Q: An aspartate paired with a second one, in a loop just past a helix, marks this site on an HMA domain-containing protein from Lactobacillaceae. How does an antibody Fv meet it?

The target sequence is: MSGENIMEKTYAVEGMKCQGCVDTVTEKISNVSGVTNASVSLENNNVTVSGDFEENELKSSLDDTHYNIK

The starting Fv is: VH: QVQLTESGPGLVAPSQSLSITCTVSGFSLTSRNVHWVRQPPGKGLEWLVVIEQGGNTYYNSALKSRLSISKDNSKSQVFLKMNSLQTDDTAMYYCARIGKANYWGQGTTLTVSS VL: DIELTQSPATLSVTPGDSVSLSCRASQSDDIDIHWYQQKSHESPRLLIKYEDELVSGIPSRFSGSGSGTDFTLSINSVETEDFGMYFCQQLYGFPWTFGGGTKLEIK

A: Every structure and every shift in binding described here comes from computation, not experiment. Numbering runs sequentially along each chain, and residues without a VH or VL label belong to the target.

That aspartate, D63, forms salt bridges with VH R32 and VH R97. Its neighbor D64 accepts a hydrogen bond from VH N33 and lies against VL W96. VH K100 hydrogen-bonds to the backbone of L62, D63, T65 and Y67, while VL Y50 covers T65 and H66. On the helices, VH S31 and VH Q53 engage S60, VH E52 pairs with K28, and VH Y58 bonds to E27. Each variant is compared with the baseline, the best design up to that point.

Q: What does VH R32→N do in CDR-H1?

A: It is predicted to diminish binding. The arginine rests against D63 and forms a salt bridge with it. Asparagine is shorter and uncharged, so it probably cannot fill that role, but the variant has no reliably modelled position on the target, and its contacts are unknown.

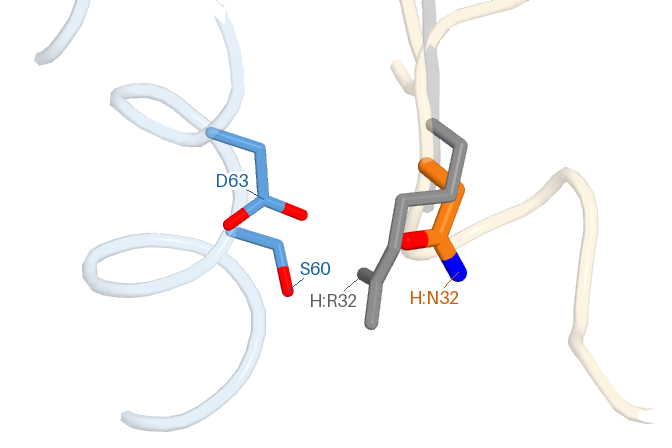
VH R32→N is shown near S60 and D63, with the old side chain in gray, the new one in orange and target residues in blue. The close-ups each come from a single predicted structure, whose polar contacts are dashed; only those that persist from model to model count as bonds in the text.

Q: And VH E52→L, in CDR-H2?

A: The modelled interface is about as good as before, so the baseline stays. Glutamate makes a salt bridge with K28 but also sits close to the like charge of D64. Leucine gives up both and leans on N31. The lost attraction may be offset by the relieved repulsion and the new packing.

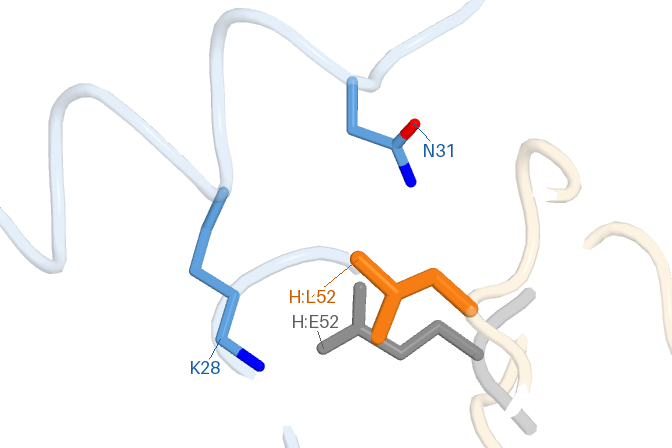
VH E52→L is shown with target K28 and N31.

Q: How does VH N56→D, in the same loop, fare?

A: This replacement is computed to be unfavorable. The asparagine only grazes N31, and no dependable placement emerges for the variant. Aspartate has nearly the same shape, which points to its charge, plausibly unwelcome near a surface bearing E27 and D64.

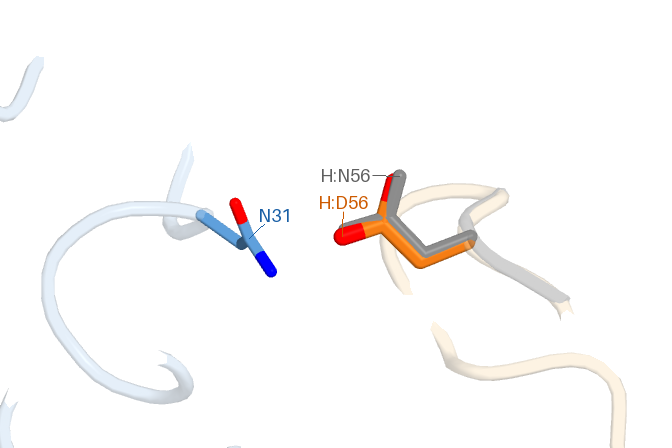
VH N56→D is shown near N31, with the variant laid onto the earlier design's pose.

Q: What about VL Y50→W in CDR-L2?

A: The modelled interface improves greatly, and this variant becomes the baseline. Tyrosine lies against T65 and H66 and hydrogen-bonds to the T65 backbone. Tryptophan loses that bond but keeps both packing partners. Its broader ring probably covers this part of the loop better, which seems to count for more than the hydroxyl does.

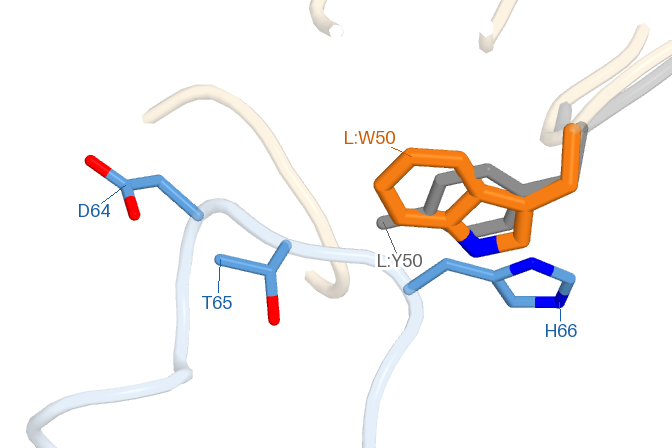
VL Y50→W is shown beside target D64, T65 and H66.

Q: What comes of VH E52→W?

A: It is predicted to diminish binding sharply. The K28 salt bridge goes, and the tryptophan merely brushes N31 and D64. Elsewhere, VH Y58 loses its hydrogen bond to E27 and VH R97 its salt bridge with D63. Since leucine is tolerated here, the missing charge is an unlikely explanation. More probably the bulky ring shifts how the Fv sits.

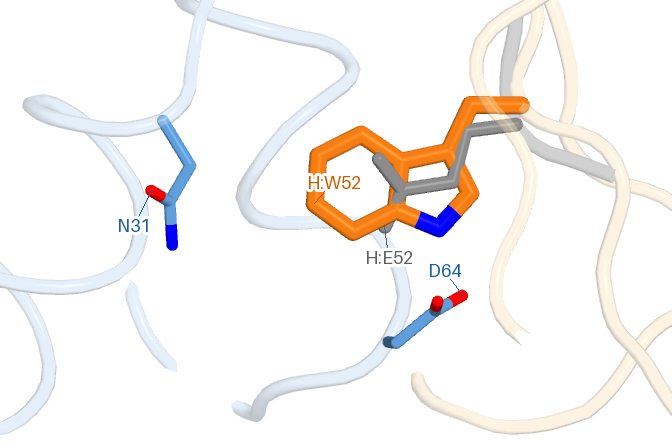
VH E52→W is shown with N31 and D64, the old binder laid onto the new pose.

Q: How is VL Y92→P, in CDR-L3, judged?

A: It is computed to be favorable and joins VL W50 in the baseline. The tyrosine has only a glancing contact with G20, whereas proline nestles against T24 and T65. VL D30 also comes into play, resting on G20 and hydrogen-bonding to T24 and Y67, although the salt bridge from VH R97 to D63 is lost. A compact, rigid residue may let VL settle closer to the helix.

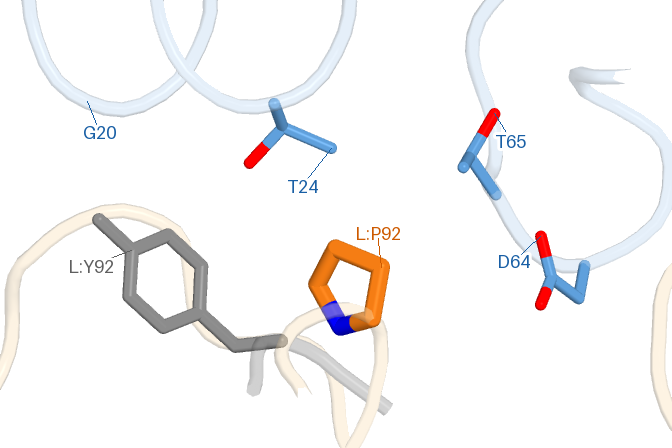
VL Y92→P is shown among target G20, T24, D64 and T65.

Q: What happens with VL D30→E in CDR-L1?

A: Predicted binding hardly moves, and the aspartate stays. Glutamate preserves the hydrogen bonds to T24 and Y67 and extends the packing from G20 to C18 and C21, while VH K100 stops lying against D63. Either acid apparently reaches the same partners, so touching more residues need not bring a gain.

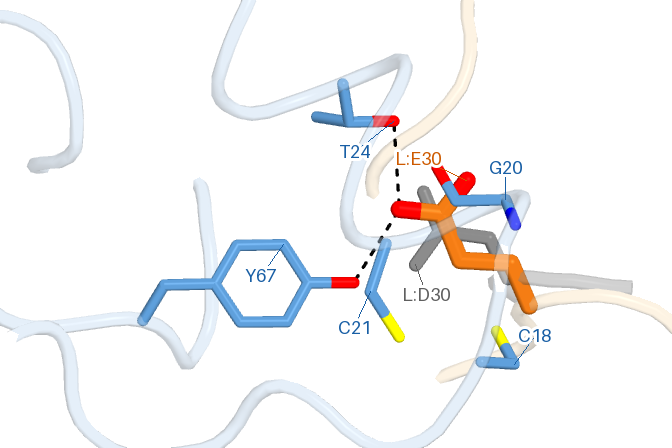
VL D30→E is shown with target C18, G20, C21, T24 and Y67.

Q: And VH G99→F, in CDR-H3?

A: The modelled interface deteriorates severely. Glycine sits at the edge of contact with D63 and D64. Phenylalanine presses on D63, and its surroundings rearrange: VH N33 and VH H35 make new contacts with D64, and VH N56 bonds to the N31 backbone. Meanwhile VH R32 no longer rests on D63, VH Q53 loses its hydrogen bond to S60, and VH E52 moves away from D64. The ring seems to force a poorer fit despite the added contacts.

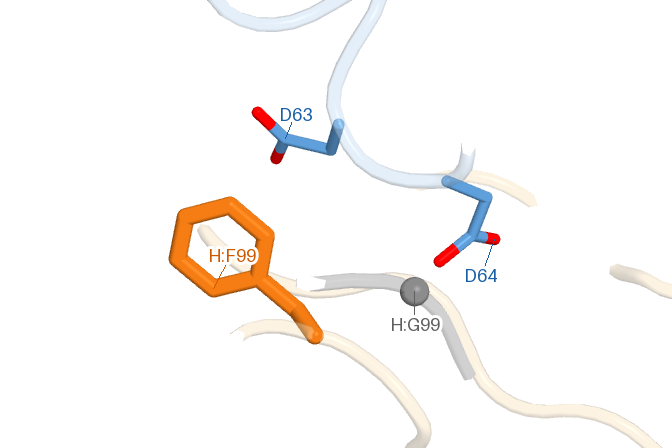
VH G99→F is shown next to target D63 and D64.

Q: What is the effect of VH T30→S in CDR-H1?

A: It is computed to be neutral and is not kept. Threonine just reaches E57, and serine has no consistent contact with the target. At the rim of the interface, the missing methyl group appears to matter little.

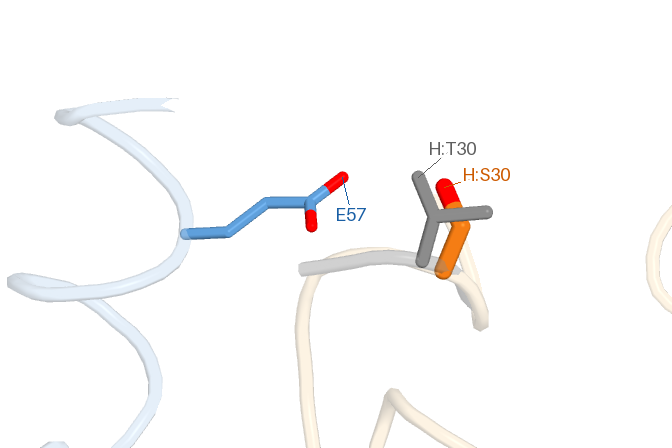
VH T30→S is shown near target E57.

Q: How about VH I98→V in CDR-H3?

A: The modelled interface neither improves nor deteriorates appreciably, leaving the baseline as it is. Both side chains only skim D64. Valine keeps the branched, hydrophobic character of isoleucine, which is presumably enough here.

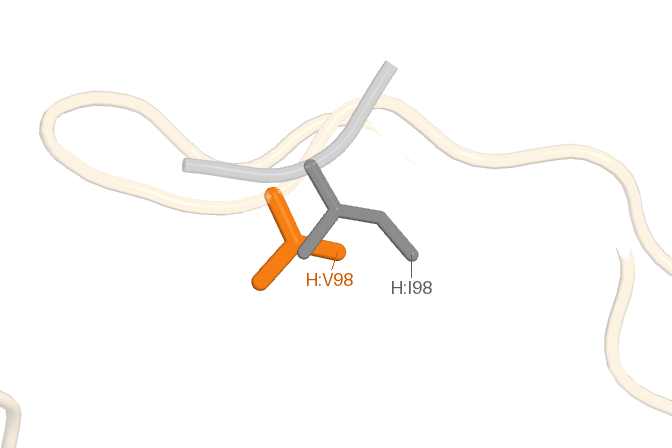
VH I98→V is shown with no target residue close enough to be drawn.

Q: What does VH G99→S give?

A: The replacement is computed to be strongly unfavorable. Serine turns glycine's faint contacts into a hydrogen bond with the D63 backbone and packing against D64, but neighboring VH K100 loses its own backbone-to-backbone bond with D63. With both a small and a large side chain faring badly, the loop probably needs the close approach or the backbone angles that glycine allows.

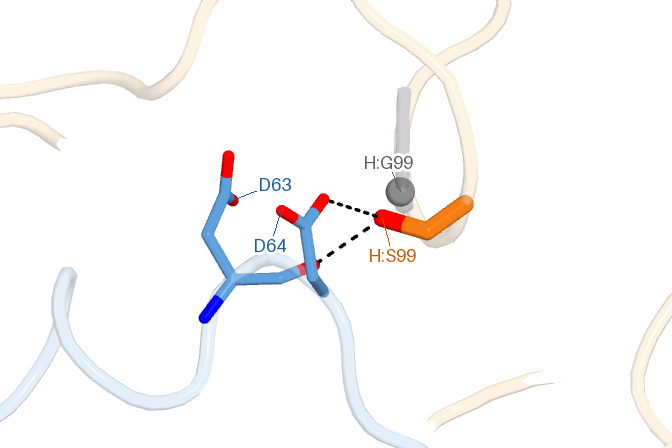
VH G99→S is shown with target D63 and D64.

Q: And VL D29→F, in CDR-L1?

A: Binding is predicted to stay about level, so the baseline holds. Aspartate is marginally in touch with C18 and G20, and phenylalanine finds no lasting partner. VH K100 also loses its packing against D63. A large hydrophobic group seems to offer little where it has no surface to cover.

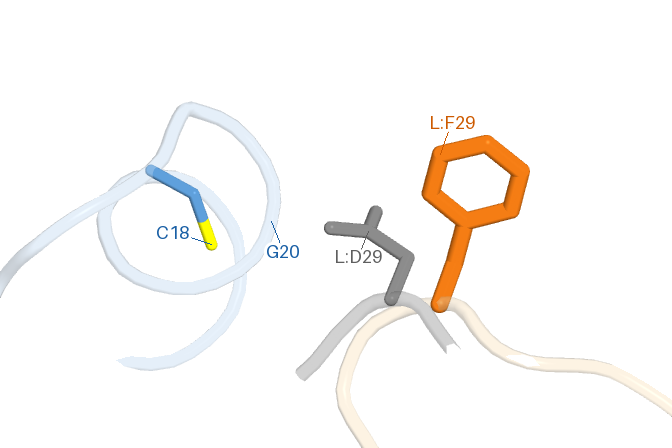
VL D29→F is shown near target C18 and G20.

Q: Where does VH Y58→W, in CDR-H2, lead?

A: To a modelled interface of much the same quality, and tyrosine is retained. In this baseline it hydrogen-bonds to E27 and N31. Tryptophan keeps the E27 bond and lies against that residue, but drops the N31 bond. VH N56 gains a backbone bond to N31, VH Q53 trades packing on S60 for a bond to the S61 backbone, and VH E52 comes near the like charge of E27. These gains and losses appear to cancel.

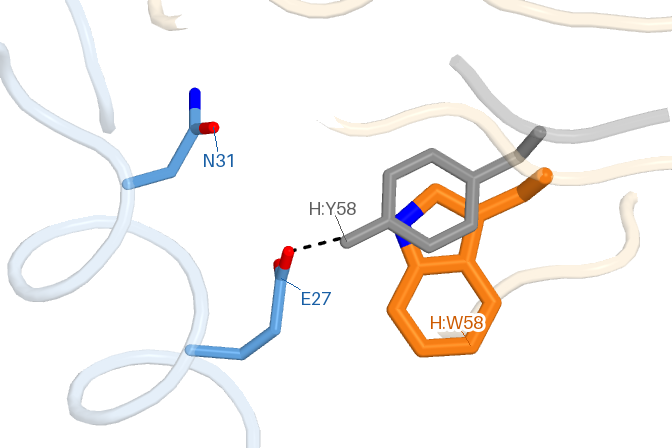
VH Y58→W is shown beside target E27 and N31.

Q: What about VH N56→T?

A: It is predicted to boost binding and is carried into the baseline. By this stage the asparagine hydrogen-bonds to N31, and threonine packs against that residue instead. Its short, branched side chain may fit more snugly, without the charge that aspartate brings to this position.

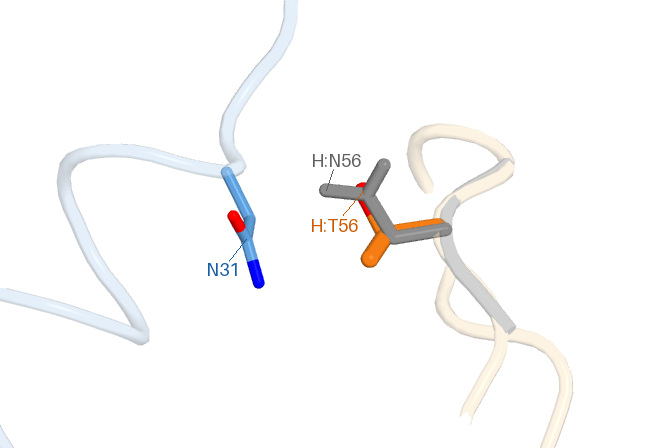
VH N56→T is shown with target N31.

Q: How does VH I98→D turn out?

A: Predicted binding is greatly diminished. Isoleucine only skirts D63 and D64, and the variant cannot be placed on the target with confidence, so contacts do not settle the cause. A carboxylate near those acids could repel them, and losing a hydrophobic side chain could unsettle CDR-H3. Either would fit the tolerance for valine.

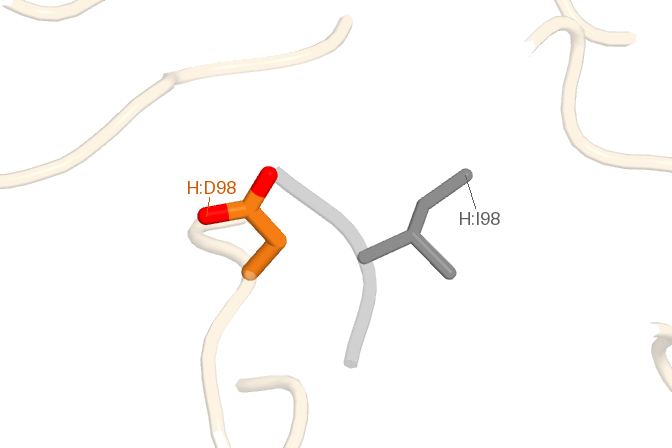
VH I98→D is shown with no target residue near enough to appear.

Q: What does VL D30→E do with VH T56 in place?

A: Again it is computed to be neutral, and the aspartate remains. Glutamate holds on to G20, T24 and Y67 and adds C18 and C21. This time VL D32 loses its hydrogen bond and packing with H66, which may cancel any benefit of the longer reach.

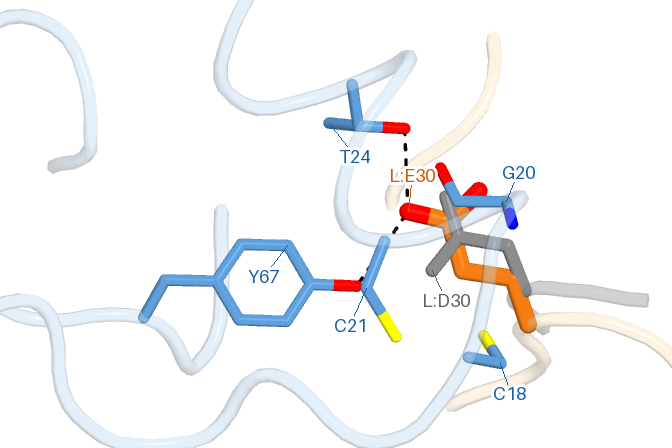
VL D30→E is shown among target C18, G20, C21, T24 and Y67.

Q: And VH I98→V on this baseline?

A: The modelled interface is essentially unchanged in quality, so isoleucine stays. Either residue makes only slight contact with D63 and D64. VH E52 is no longer close to the like charge of D64, and VL D32 loses its hydrogen bond to H66, small shifts that may offset each other.

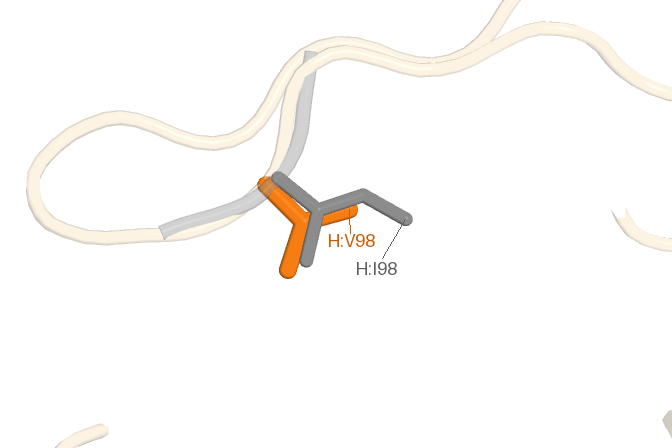
VH I98→V is shown without target residues, none being close enough to draw.

Q: What follows from VH T30→R?

A: It is predicted neither to boost nor to diminish binding, and is not adopted. Arginine could in principle pair with E57, but like threonine it only grazes it, and VH R32 loses its packing against D63. An opposite charge nearby does not guarantee a salt bridge.

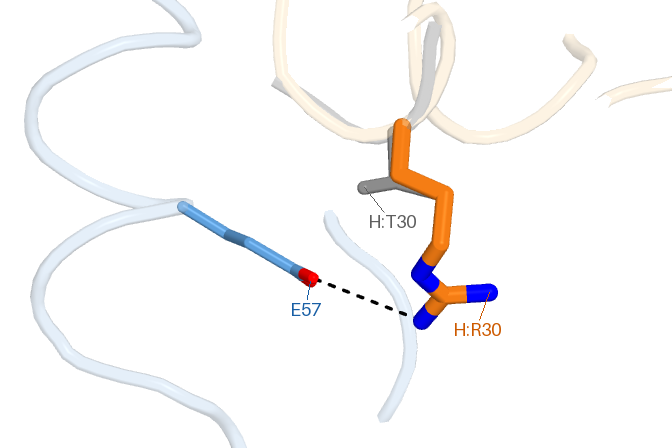
VH T30→R is shown near target E57.

Q: Which design comes out best overall?

A: The one carrying VL Y50→W + VL Y92→P + VH N56→T. It is predicted to bind far better than the starting Fv, and its interface is modelled with confidence.

Its sequences are: VH: QVQLTESGPGLVAPSQSLSITCTVSGFSLTSRNVHWVRQPPGKGLEWLVVIEQGGTTYYNSALKSRLSISKDNSKSQVFLKMNSLQTDDTAMYYCARIGKANYWGQGTTLTVSS VL: DIELTQSPATLSVTPGDSVSLSCRASQSDDIDIHWYQQKSHESPRLLIKWEDELVSGIPSRFSGSGSGTDFTLSINSVETEDFGMYFCQQLPGFPWTFGGGTKLEIK

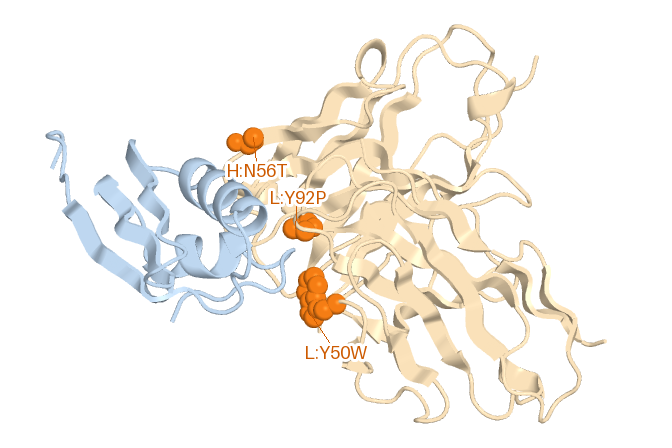
The whole final complex is shown with the target in pale blue, the binder in pale orange and the side chains that differ from the start as orange spheres.

Q: What does this target want from a binder?

A: The predictions favor a close grip on the stretch from L62 to Y67. That means positive charge at VH R32 facing D63, and glycine at VH 99 beside VH K100, which bonds to the target's backbone. VH N33 and VL W96 attend D64, and VL D32 meets H66, though these positions and VH K100 are not themselves varied. A broad aromatic ring at VL 50, over T65 and H66, gives the largest computed gain.

Along the helices, the predictions favor a compact proline at VL 92 against T24 and T65, and a small, uncharged threonine at VH 56 against N31. Either acid serves at VL 30 for bonding to T24 and Y67, and either tyrosine or tryptophan at VH 58 for E27. VH 52 accepts glutamate or leucine, and VH 98 a branched hydrophobic residue. The replacements at VH 30 and VL 29, on the rim, make little difference.

The modelled interface suffers from asparagine in place of VH R32, aspartate at VH 56 or VH 98, tryptophan at VH 52, and even a small side chain at VH 99. Added negative charge near the target's acids and added bulk around D63 and D64 are the things to avoid.